# Mutating a minibinder against a Tr-type G domain-containing protein

The target is a Tr-type G domain-containing protein from Betaproteobacteria, and the sequence used here may represent a single domain of it.

Target sequence: MHIDVFSAFRENADRNGILFYYSGSLSQNVIGAMGDALKQRLESQDAKGSTSRKLFSSFIEMVQNAIHYSPDDPDSNGDKVGSIAVGKRDEKYFIMCGNLVQKQHVGRIREKLEPLKRMSLDEIKQAYRAQLKNDQNDDAVSKGAGLGFLTLARDSTEPIEYALIDAPGHENKLSCFYLKAII

Starting binder, 69 residues: MDVEKFLKFLRYLLRILAEFGEDDLTDEEIDKIIEEIRKEFEKNPDLDKDKAMKFMLKKFNELEEFKNQ

Folding the sequences together gives this model.
């Protein structure tokens, strides 16, 4: 990779307020290191309280979501692969996740996320509470939006955003799944 | 899988969450969540780490909702 490509990446990251970016295996050690980095960034501000908790909780939800939906990576030792970005722009924190998903799961992911774009915050809170009480349906791939997506939507100050894009060279098997929350 | 190492990792994540909350997670509540997960691993040593993380997040969310009522 030419240095000009990295320079452009760094300039774009700075312009968009990215605080850290990781792409690779989502091992326990890596997740812990990302958590440490995020904690330190949040402590450098008087951002303690509900905003910092929501951001860190959303980070964990996104990492768990990436682990859950990602296919097994033949080049990793059983670890799932994904990308995480955390930043601050316009006085709000954002968190983004990117990972591959199997094409057969795209419809279910869309069914869980698309309704959230049209729901009011009150409707989201009601759906969250209903899902939280549903002990029998703790299946991450089944009906409804799922508790993780509802938690992200409840804690976000703007509607969550997502994209499902055919994976280049693997269009019949894989899609790229992107998820964004603004806290 | 080294279950105790994984539980220490989950406990660490919960401690970070508790450090940001003023009134949310006590050490006793964290210990309870971790012990429930340990018991599930004792019943099924092949328990999926993904499901264990999901369980932890569900318990955290339940406690948060209870405390905000």

The site is mostly helical. Its nonpolar residues, including I31, L42, F56 and I60, lie among charged and polar ones such as K39, R53, E61 and Q64. The starting binder meets this surface mainly through helices 1 and 3.

All structures and outcomes here are computational predictions of binding, not measurements. Each variant is made from the best design so far, the incumbent, and compared with it.

## F9R, E19R and L57K

Together, F9R, E19R and L57K are computed to be strongly unfavorable. In the incumbent's helix 1, F9 rests against target Q28 and I31, and E19 forms a salt bridge with target K39. In helix 3, L57 lies against target I60, E61 and Q64.

The variant cannot be placed reliably on the target, so its contacts are unknown. Charging two nonpolar positions and reversing the charge opposite a lysine could all hurt, but their effects cannot be separated.

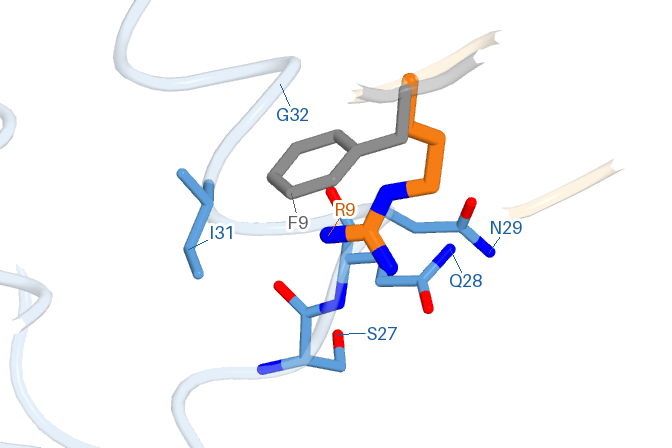
F9R, with the variant laid onto the earlier design's pose, showing the old side chain in gray, the new one in orange and target residues including Q28, I31 and G32 in blue. Each close-up shows one of several predicted models, with close polar atoms joined by dashes; some don't hold up in repeat predictions, and the text doesn't count them.

## F20Q

Computed binding goes down with F20Q. The binder's F20, in helix 1, nestles among target K39, L42, S52, R53 and F56. Glutamine adds a hydrogen bond to S52 but gives up K39 and L42, suggesting that the polar bond does not repay the lost ring packing.

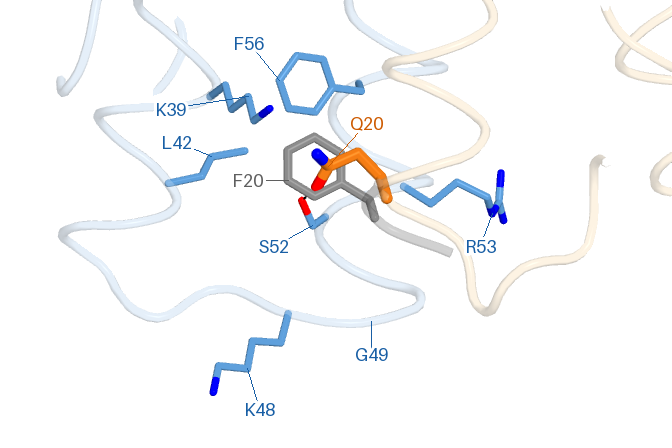
F20Q among target residues including K39, L42, S52, R53 and F56.

## E19D, G21N and L57V

The combination of E19D, G21N and L57V is computed to be unfavorable. The shorter aspartate loses the salt bridge to target K39, and valine keeps target I60 but no longer reaches E61 or Q64. Binder position 21, in helix 1, only grazes target R53 before and after. Reduced reach is a plausible cause, though no mutation is tested alone.

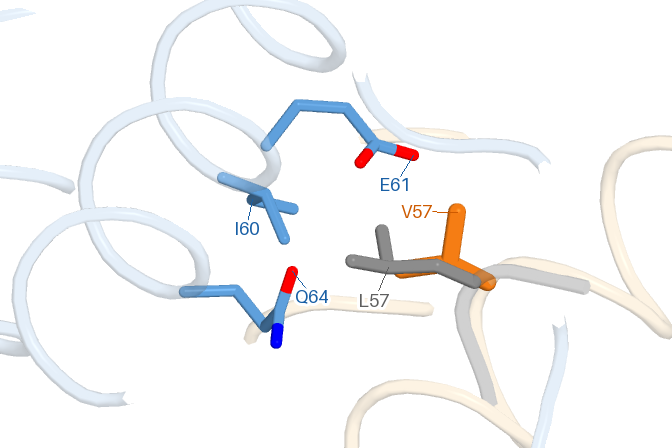
L57V beside target I60, E61 and Q64.

## F9L

F9L is computed to be favorable, and this variant becomes the incumbent. Leucine keeps the contacts that phenylalanine makes with target Q28 and I31. Elsewhere in helix 1, K5 gains a hydrogen bond to target N29, F6 gains a backbone hydrogen bond with target Q28, and L13 meets target F56. A smaller nonpolar side chain may let the helix settle better, outweighing a lost hydrogen bond between binder D50 and target Q64.

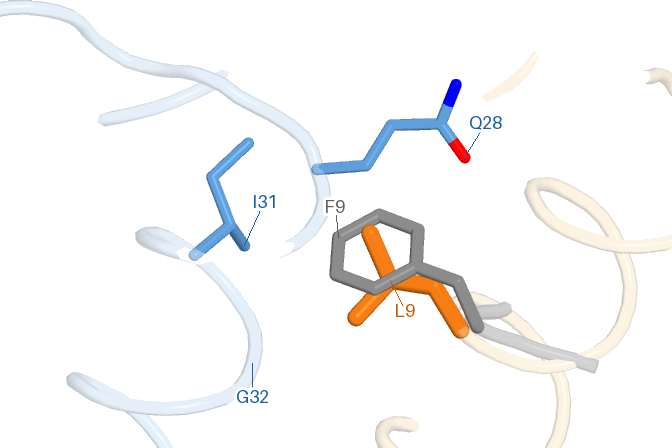
F9L beside target Q28, I31 and G32.

## F20W

With F20W, computed binding goes down. Tryptophan retains all of phenylalanine's partners and adds target G49, so the contacts alone do not explain the decline. The larger ring may fit the pocket less comfortably.

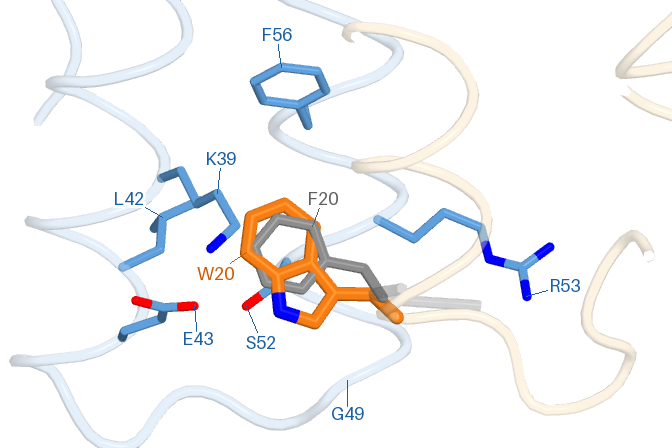
F20W among target residues including K39, L42, G49, R53 and F56.

## F20N

F20N is computed to be strongly unfavorable. Asparagine hydrogen-bonds to target S52 and stays against R53, but loses K39, L42 and F56. Glutamine, one carbon longer, still reaches target F56, which may explain its milder penalty.

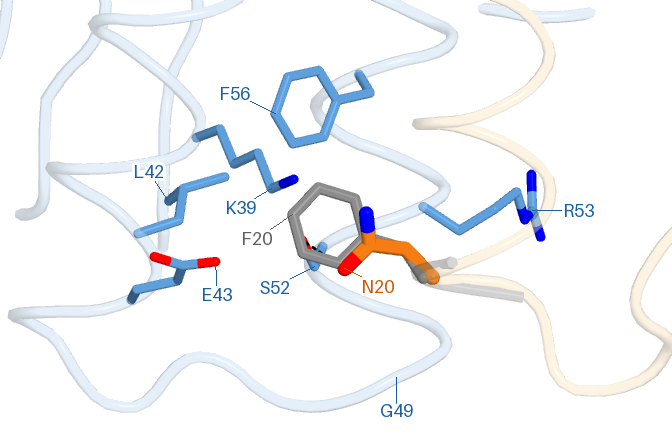
F20N with target residues including L42, S52, R53 and F56.

## L17Y, K49L and E62H

Computed binding goes down when L17Y, K49L and E62H are combined. In helix 1, L17 contacts target F56, S57 and I60, whereas tyrosine trades I60 for R53. In helix 3, L49 keeps target Q28 and adds I67, while H62 keeps target L132 and adds Q136.

Despite these additions, binder K54, K58 and F60 lose packing contacts. A poor fit of tyrosine at the nonpolar patch is one possible cause, but the other mutations may share the cost.

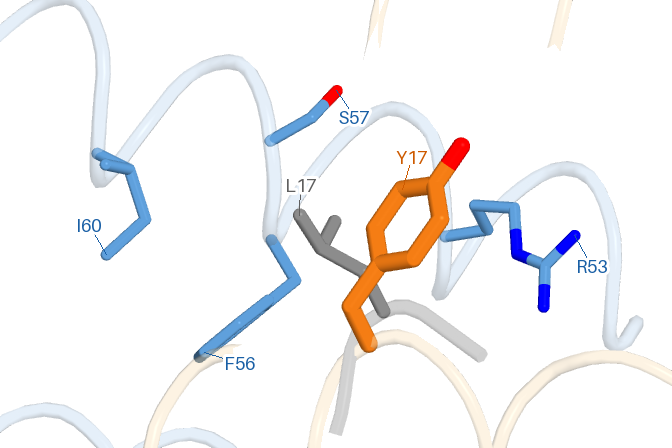
L17Y beside target R53, F56, S57 and I60.

## K58L

K58L leaves computed binding about the same, so the incumbent stays. The helix 3 lysine contacts target D135 and L147 and hydrogen-bonds to the D135 backbone. Leucine keeps only the packing against D135, while binder K51 gains target V141. The lost interactions appear either minor or compensated.

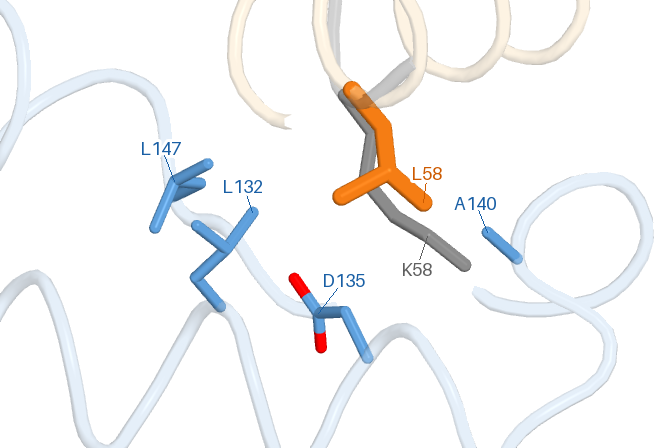
K58L near target L132, D135, A140 and L147.

## K54R

K54R is computed to be neutral and is not adopted here. Lysine and arginine at this helix 3 position both lie against target Q64, consistent with an exchange that preserves charge and contact.

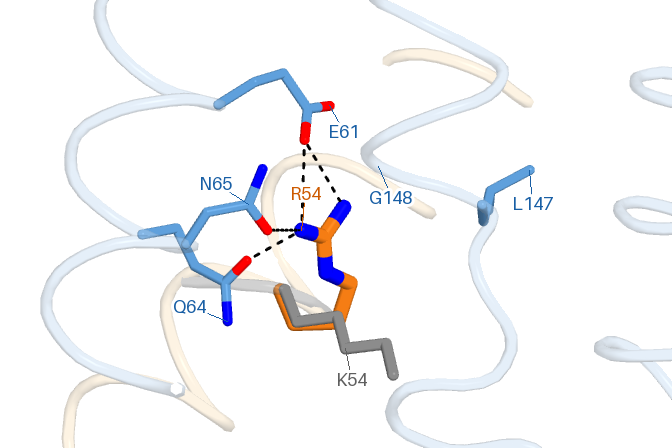
K54R near target residues including E61, Q64 and N65.

## M1D, L17H and E62V

With M1D, L17H and E62V, computed binding goes down sharply. The binder's first residue goes from brushing target Q28 to having no stable partner, and V62 keeps target L132 while adding Q136. Histidine at position 17, like tyrosine, exchanges target I60 for R53.

Both variants that put a polar ring here fare worse, which suggests a preference for leucine. However, both also change binder E62, so the inference is tentative.

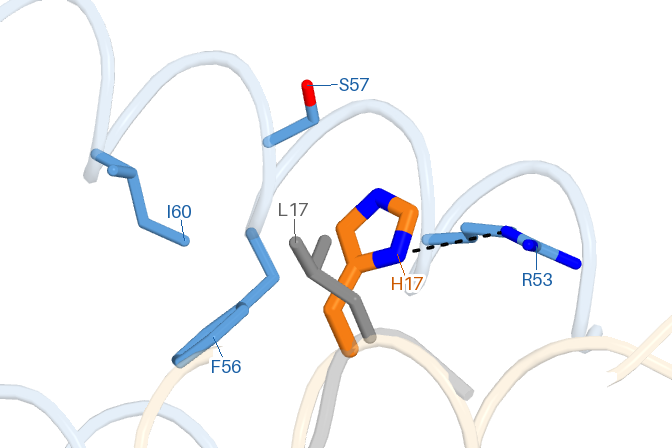
L17H beside target R53, F56, S57 and I60.

## E64M

Computed binding goes up with E64M, which joins F9L in the incumbent. The helix 3 glutamate forms salt bridges with target R53 and R154, whereas methionine only skims R53. Elsewhere, binder L13 gains target I60, and binder K49 gains a hydrogen bond to target Q28 as F6 loses its own.

The local contacts do not explain the gain. Salt bridges can return little once the cost of removing water from their charges is paid, and that may apply here.

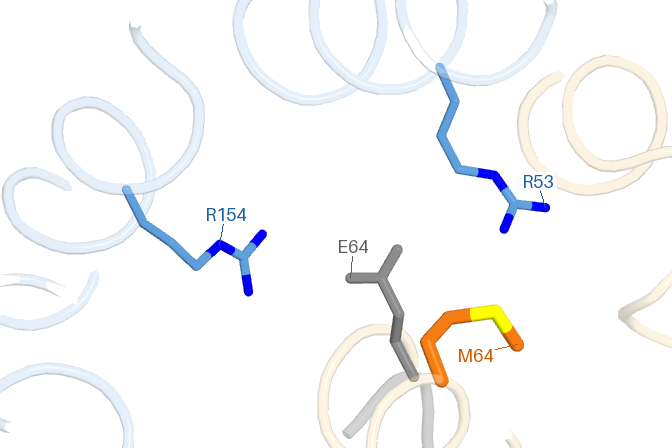
E64M beside target R53 and R154.

## K5G

K5G makes no appreciable difference to computed binding and is not kept. In this incumbent, K5 of helix 1 has only glancing contact with target Q28 and N29, and glycine remains marginally in touch with Q28. There seems to be little to lose.

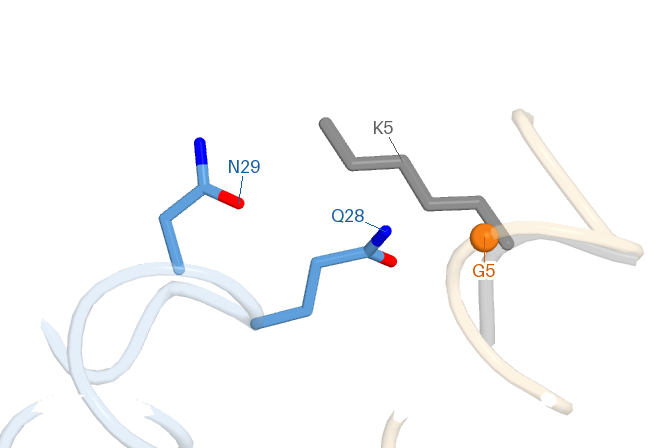
K5G near target Q28 and N29.

## F20D

Computed binding goes down steeply with F20D. Aspartate gives up the ring's packing and makes only faint contact with target G49 and R53. Although target K39 and R53 are positively charged, no salt bridge forms. The pocket seems to reward contact with their hydrocarbon stems, and with L42 and F56, more than a complementary charge.

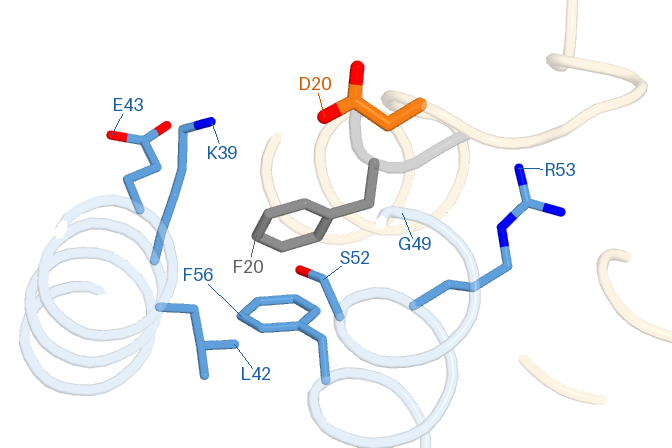
F20D with target residues including K39, G49, R53 and F56.

## F60Y

F60Y is computed to be roughly neutral, leaving the incumbent in place. The helix 3 phenylalanine leans on target R53, while tyrosine lies only loosely near R53 and S57. This contact probably contributes little.

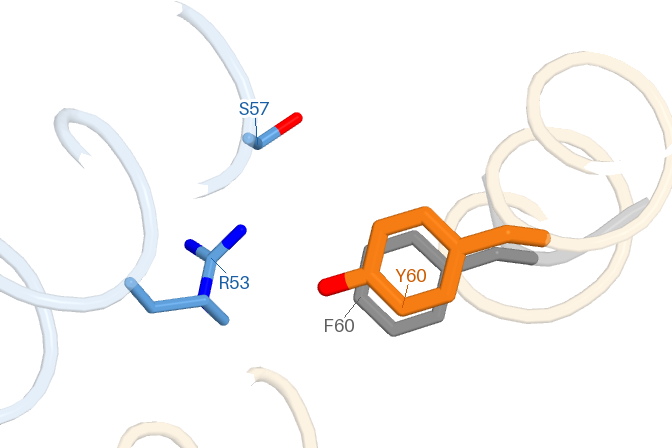
F60Y beside target R53 and S57.

## E40K, K54R and K58T

The set E40K, K54R and K58T is computed to be favorable, and all three are carried forward. In helix 2, position 40 loses its contact with target V141. Binder R54 gives up lysine's contacts with target G144 and A145, but stays against Q64, hydrogen-bonds to it and forms a salt bridge with target E61. Binder T58 keeps target L147 and releases D135.

The arginine's new bonds are an appealing explanation, yet K54R alone is neutral in an earlier incumbent. Any benefit from it may depend on the surrounding mutations, so the credit belongs to the set.

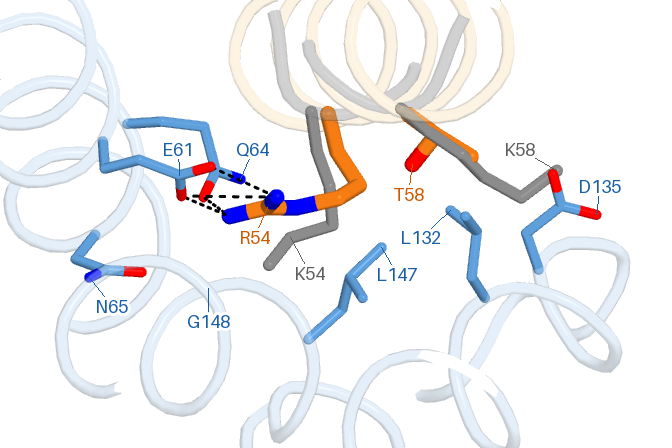
K54R and K58T with target residues including E61, Q64, D135 and L147.

## The final design

The best design overall carries F9L, E40K, K54R, K58T and E64M. Its computed binding is far better than that of the start, and its interface is predicted with confidence.

Final sequence: MDVEKFLKLLRYLLRILAEFGEDDLTDEEIDKIIEEIRKKFEKNPDLDKDKAMRFMLTKFNELMEFKNQ

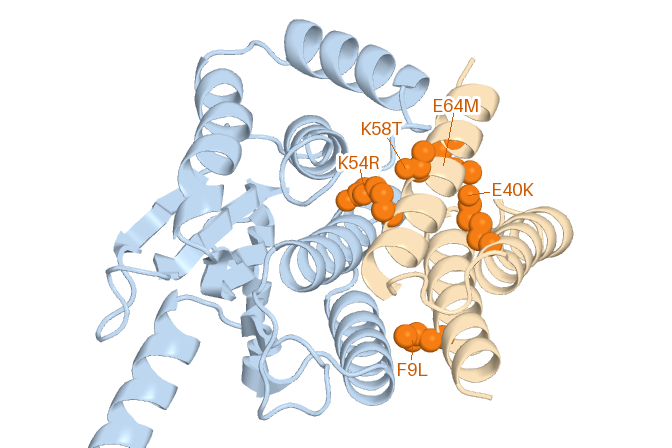
The final complex, with the target in pale blue, the binder in pale orange and side chains that differ from the start as orange spheres.

## What this target wants from a binder

On binder helix 1, the predictions favor nonpolar side chains of well-matched size. The clearest cases are phenylalanine at 20, in the pocket lined by target L42 and F56, and leucine at 9, against target Q28 and I31. Leucines at 17 and, on helix 3, at 57 cover target I60 and also appear worth keeping, though that evidence comes from combined mutations.

Around this core, the favored design pairs binder E19 with target K39, binder D24 with target R53, binder R54 with target E61 and Q64, and binder E65 with target R129 and R154. Not every charge pair is predicted to help, since methionine outperforms glutamate at binder position 64. Binder positions 5, 58 and 60 tolerate the substitutions tried.

The predictions disfavor polar, charged or oversized replacements at binder position 20. Less certainly, they also argue against polar rings at 17, positive charge at 9, 19 and 57, and shorter side chains at 19 and 57.